The target is a two-component response regulator from Enterobacteriaceae, possibly a single domain of it: MSRHTLELDGEPIKLTRAEYEMLVAFVTNPGEILSRERLLRMLSARRVENPDLRTVDVLIRRLRHKLSADLLVTQHGEGYFLAADVC

The starting binder is a nanobody: QVQLVETGGGLVQTGGSLRLSCKASGRTFNIVIMGWFRQAPGKERDFVAKIIWNGGSTTYADSVKGRFTISRDNASNMVYLLMNNLKPEDTAVYYCAAMNLDEVLSRGRVKFQYWGQGTQVTVSS

Backbone model:
Amino acid sequence: MSRHTLELDGEPIKLTRAEYEMLVAFVTNPGEILSRERLLRMLSARRVENPDLRTVDVLIRRLRHKLSADLLVTQHGEGYFLAADVC
Amino acid sequence: QVQLVETGGGLVQTGGSLRLSCKASGRTFNIVIMGWFRQAPGKERDFVAKIIWNGGSTTYADSVKGRFTISRDNASNMVYLLMNNLKPEDTAVYYCAAMNLDEVLSRGRVKFQYWGQGTQVTVSS
């Protein structure tokens, strides 16, 4: 089984490395609005191939399509955050 | 589903050392954080240490900083807790815990979902 395959509601969802690492960035920073610039730096630190700011927006769009439109919320002018309760 | 099995607990004298091990099996591909917690009799379960699987960043409770070390072996899906300079107040059942990305996404909650059975650590004076 691929390391970058998720299962949601019994359905396998295949993610690229960049998509997976972006999700990990949100999960490891719960409750935070992550700016495009911070997301870019985190992807670079996780050895994602030379991303740029447009890459961040493309990855967000792809994740919304693959997972849920409501999962990653745009905070206009500030960035994105994971729609999840922090415990 | 993730299964966690702790080993390495036992009886040790004050000032001694133990190394706990936790083996993760099942759907381990999407584990993002693993950690150790402990529960003394009549007390709530307390955080001890955690490690972010990707990158290996660690966090410790103040009561164990400098004495305990969490580490991982990605190849074997093992996490370890090296406990040095043990004190009677470290006596507890120690639990391994894991946070799985699938569960965070499906439940909308960032918390540890999987727990081991626990291993007893007893520190005698």

The site includes the target's helical residues Tyr20, Glu21, Leu23, Val24, Val27 and Thr28, a strand from Thr5 to Leu8, and loop residues Pro30, Leu71 and Ala84 to Cys87. The binder's CDR3 makes most of the starting contacts, with CDR1 and CDR2 supplying the rest. Numbering is sequential along each chain and follows no antibody scheme. All structures and effects come from computation, not experiment.

## Round 1: positions 101 and 110

Changing leucine 101 to asparagine and valine 110 to threonine, both in CDR3, sharply decreases predicted affinity. Leu101 sits against the target's Leu6, Tyr20, Leu23 and Val27, while Val110 meets its Pro30 and forms backbone hydrogen bonds with its Asp85 and Cys87. The variant cannot be placed reliably. Polar groups probably suit these hydrophobic surfaces poorly, though the two effects cannot be separated here.

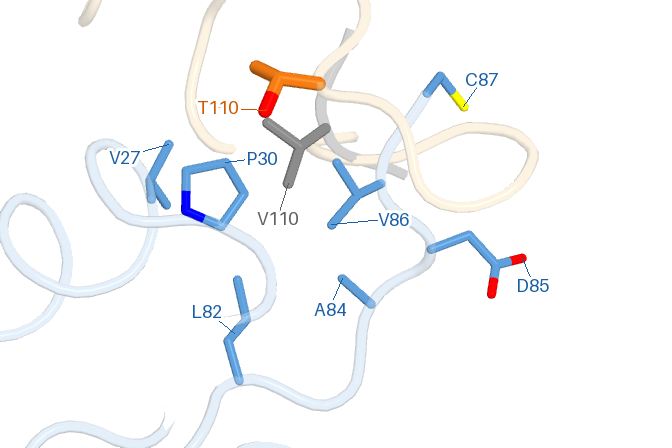
Valine 110 to threonine, overlaid on the earlier pose near the target's Pro30, Asp85 and Cys87, with the old side chain gray, the new one orange and target residues blue. These views use one predicted model apiece and draw its polar contacts as dashes; the text counts only contacts that most of the models share.

## Round 2: position 30

Asparagine 30 to arginine, in CDR1, is predicted to impair binding. Asn30 hydrogen-bonds to the backbone of the target's Thr5, and without it the model finds no dependable pose. A long, charged side chain may be unable to reproduce that short-range bond.

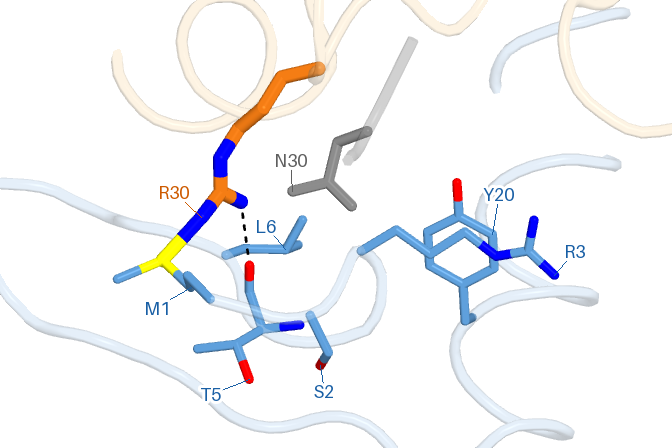
Asparagine 30 to arginine, near the target's Thr5, Leu6 and Tyr20.

## Round 3: positions 30 and 110

With asparagine 30 to tyrosine and valine 110 to tyrosine, the binder is much less likely to bind, by the model. Its placement is uncertain. Large rings replace compact residues beside the target's Thr5 and Pro30, and either could disturb the hydrogen bonds to the target's backbone.

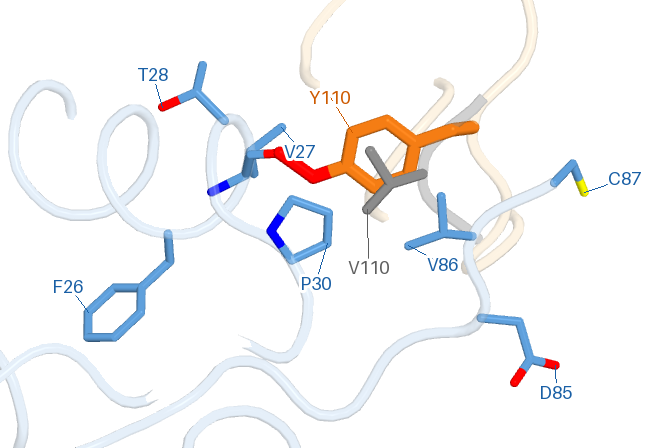
Valine 110 to tyrosine, near the target's Val27, Pro30 and Asp85 to Cys87.

## Round 4: positions 101 and 108

Leucine 101 to phenylalanine with glycine 108 to leucine is predicted to be deleterious. No trustworthy pose emerges. The ring may fit the target's hydrophobic patch poorly, or a side chain at 108 may strain the CDR3 backbone where glycine bonds to the target's Asp85.

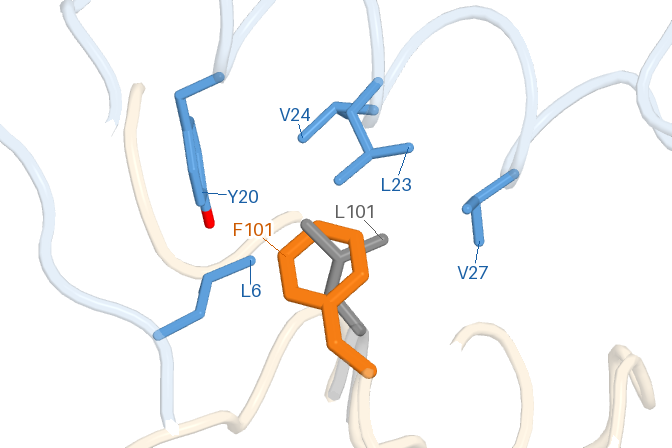
Leucine 101 to phenylalanine, among the target's Leu6, Tyr20, Leu23, Val24 and Val27.

## Round 5: position 32

Predicted affinity decreases when CDR1 takes the substitution valine 32 to methionine. Valine only grazes the target's Tyr20, Val24 and Val27, and the methionine variant has no well-defined pose. Light contact here may not mean that there is room to spare.

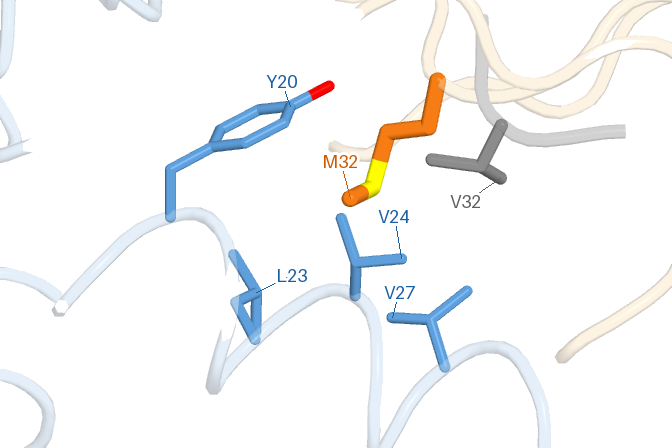
Valine 32 to methionine, facing the target's Tyr20, Val24 and Val27.

## Round 6: positions 106 and 109

Serine 106 to asparagine with arginine 109 to serine, both in CDR3, is predicted to improve binding, and the pair enters the baseline. Serine 106 only brushes the target's Leu8, whereas asparagine rests against it and hydrogen-bonds to the backbone of Glu7 and Asp9. At 109, arginine's packing against the target's Cys87 gives way to faint contact with Ala84, Asp85 and Cys87. The amide's new bonds plausibly explain the gain, but neither substitution is tested alone.

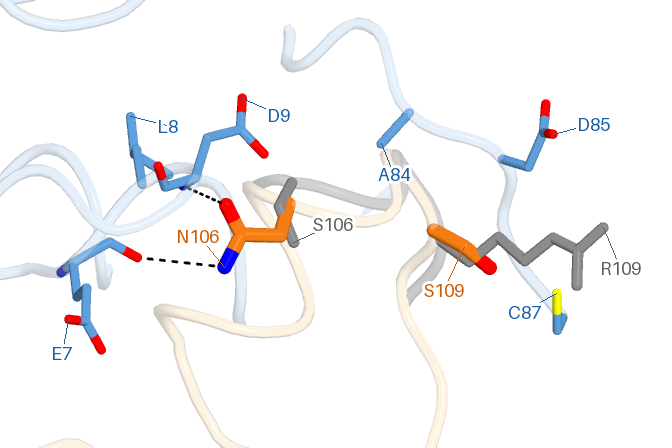
Serine 106 to asparagine and arginine 109 to serine, beside the target's Glu7 to Asp9, Ala84, Asp85 and Cys87.

## Round 7: position 99

Methionine 99 to glutamate, in CDR3, makes binding less likely, by the model. Methionine lies at the edge of contact with the target's Val27, and the glutamate variant cannot be positioned with confidence. A carboxylate may be costly in these nonpolar surroundings.

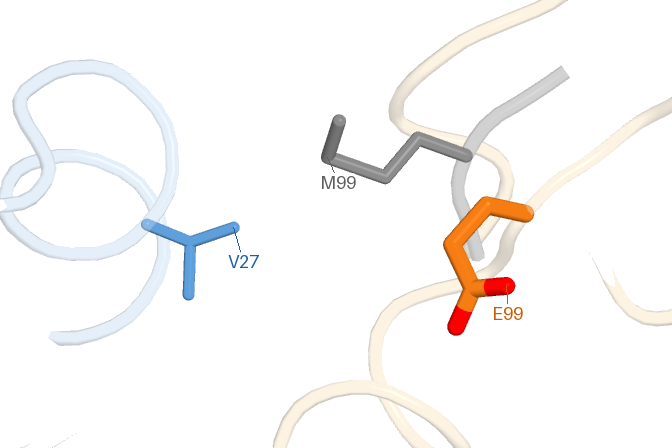
Methionine 99 to glutamate, near the target's Val27.

## Round 8: position 111

Lysine 111 to methionine increases predicted affinity and is carried forward. Both side chains lie against the target's Cys87 from CDR3. Methionine offers similar reach without the charge, which probably suits this nonpolar contact better.

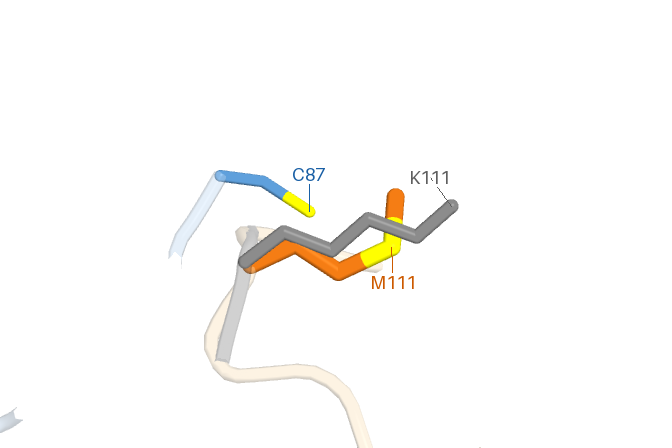
Lysine 111 to methionine, beside the target's Cys87.

## Round 9: position 55

In CDR2, glycine 55 to aspartate is predicted to be beneficial, and it joins the baseline. Neither residue touches the target consistently in this comparison, so direct contacts do not explain the gain.

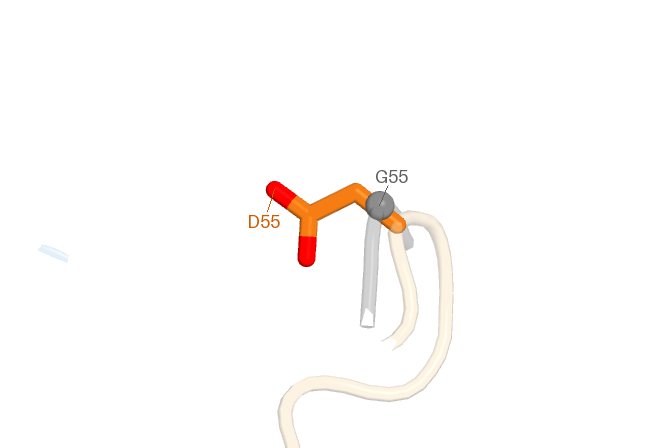
Glycine 55 to aspartate, with no target residue close enough to be drawn.

## Round 10: position 99

Methionine 99 to glutamate, made on the updated baseline, is predicted to impair binding severely. Like methionine, glutamate just skims the target's Val27. The binder's Leu105 gains contact with the target's Leu6 and Leu67, and its Ser109 with Asp85, but its Asn30 loses a hydrogen bond that the baseline makes to the target's Tyr20. The charge seems to shift the interface well beyond its own position.

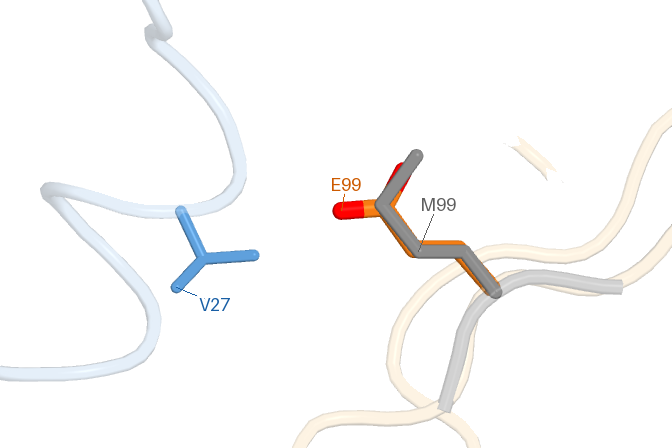
Methionine 99 to glutamate on the updated baseline, near the target's Val27.

## Round 11: position 100

With asparagine 100 to arginine, in CDR3, the binder is more likely to bind, by the model, and this becomes the baseline. Neither side chain holds a stable contact with the target. However, the binder's Asn30 now nestles against the target's Tyr20, and its Leu105 against Leu8, suggesting an indirect effect on how the loops sit.

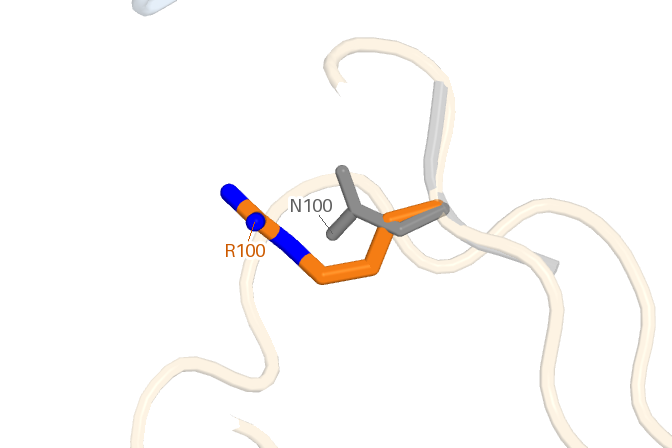
Asparagine 100 to arginine, with no target residue within drawing range.

## Round 12: position 110

Valine 110 to threonine, on its own, decreases predicted affinity. Threonine keeps the contact with the target's Pro30 and the backbone bond to Asp85, and adds a side-chain bond to Asp85's backbone, but the bond to Cys87 disappears. The binder's Val32 gains packing with the target's Val24, while its Asp55 loses a salt bridge, present in the current baseline, to the target's Arg46. The extra hydrogen bond apparently cannot offset these losses.

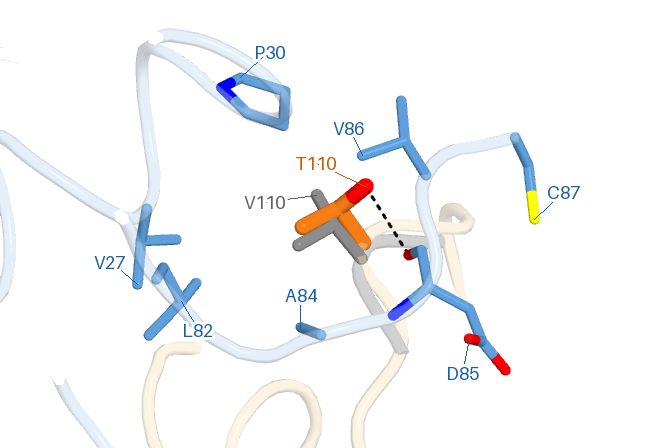
Valine 110 to threonine, near the target's Pro30, Asp85 and Cys87.

## Round 13: position 32

Valine 32 to leucine is predicted to be deleterious. Leucine presses against the target's Val24, Val27 and Thr28, where valine only grazes the first two. Yet the binder's Ile33 loses the target's Thr28, and the bridge from its Asp55 to Arg46 breaks. As may also be true of methionine, the added bulk seems to displace neighbouring contacts.

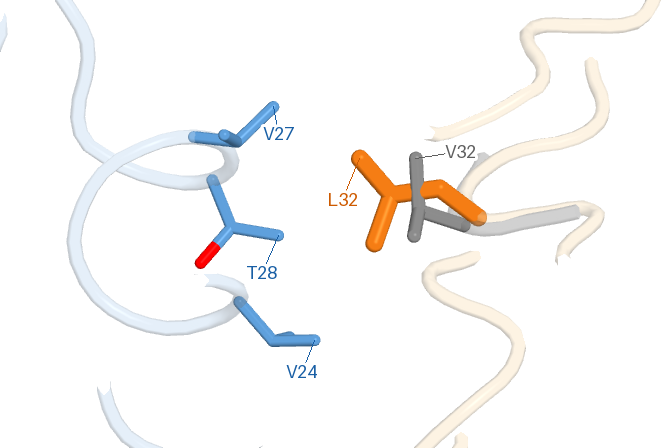
Valine 32 to leucine, against the target's Val24, Val27 and Thr28.

## Round 14: position 101

Predicted affinity decreases steeply with leucine 101 to phenylalanine alone. The ring keeps all of leucine's target partners and adds Val24. The binder's Val32 also gains Val24, and its Leu105 trades the target's Leu8 for Leu6 and Leu67, but its Asn30 loses both packing and hydrogen bonding with Tyr20. The patch appears to fit leucine, with a ring forcing its neighbours to rearrange.

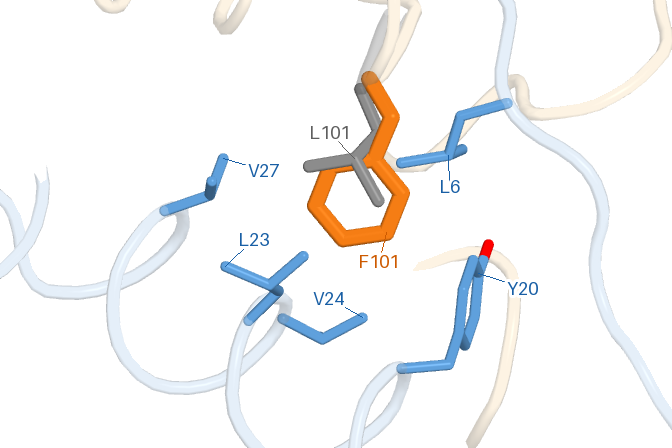
Leucine 101 to phenylalanine on the current baseline, among the target's Leu6, Tyr20, Leu23, Val24 and Val27.

## Round 15: positions 32 and 102

Valine 32 to phenylalanine with aspartate 102 to threonine is predicted to impair binding greatly. The model settles on no reliable arrangement. In the baseline, CDR3's Asp102 lies against the target's Leu6 and hydrogen-bonds to the backbone of Glu7. Losing that bond could matter, as could crowding at 32, and this pair cannot distinguish them.

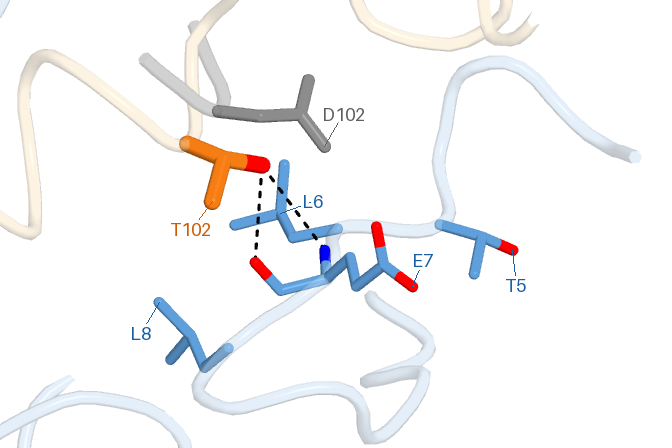
Aspartate 102 to threonine, along the target's Thr5 to Leu8.

## Round 16: position 110

Valine 110 to leucine leaves the binder far less likely to bind, by the model. Leucine retains the target's Pro30 and Asp85 and reaches Val27 and Val86, while the binder's Ser109 gains packing with Asp85. As with threonine, though, the backbone bond to the target's Cys87 is lost. Valine's compact, nonpolar shape may be what keeps the two backbones aligned.

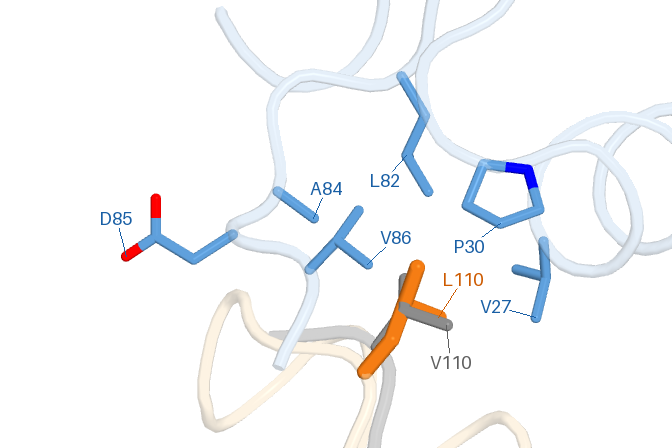
Valine 110 to leucine, near the target's Val27, Pro30, Asp85 and Val86.

## The resulting design

The best design is the baseline from round 11: QVQLVETGGGLVQTGGSLRLSCKASGRTFNIVIMGWFRQAPGKERDFVAKIIWNDGSTTYADSVKGRFTISRDNASNMVYLLMNNLKPEDTAVYYCAAMRLDEVLNRGSVMFQYWGQGTQVTVSS

It carries glycine 55 to aspartate, asparagine 100 to arginine, serine 106 to asparagine, arginine 109 to serine and lysine 111 to methionine. Its predicted affinity is far above that of the starting binder, and its interface is modelled with confidence.

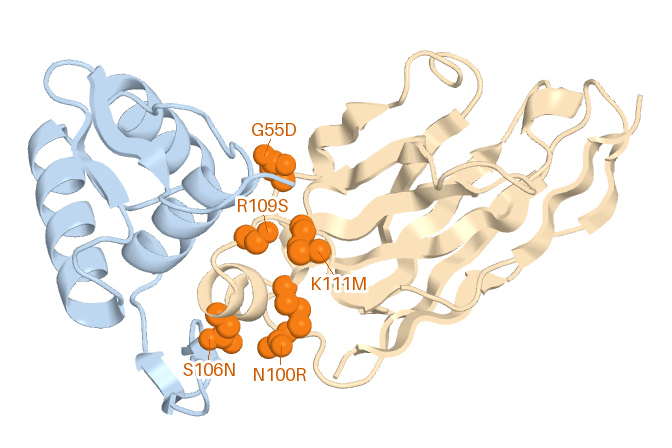
The whole final complex, with the target pale blue, the binder pale orange and side chains that differ from the start as orange spheres.

## What the target wants

The predictions favor an aliphatic CDR3 core. The binder's Leu101 covers the target's Leu6, Tyr20, Leu23 and Val27, supported by Val104 and Leu105. The binder's Gly108 and Val110 pair with the target's backbone at Asp85 and Cys87, and uncharged Met111 lies against Cys87.

Around this core, the model favors short polar side chains: the binder's Asn30 bonding to the target's Thr5 and Tyr20, Asp102 to Glu7, and Asn106, introduced alongside Ser109, to Glu7 and Asp9. The binder's Asn54 also bonds to the target's Glu21, and salt bridges join its Arg27 to Glu7 and its Asp55 to Arg46. Arginine at binder position 100 seems to help indirectly.

The predictions argue against larger side chains at binder positions 32, 101 and 110, threonine at 110, arginine at 30 and glutamate at 99. Added contact repeatedly accompanies lower predicted affinity when an existing hydrogen bond or salt bridge is lost, so the model favors substitutions that leave that network intact.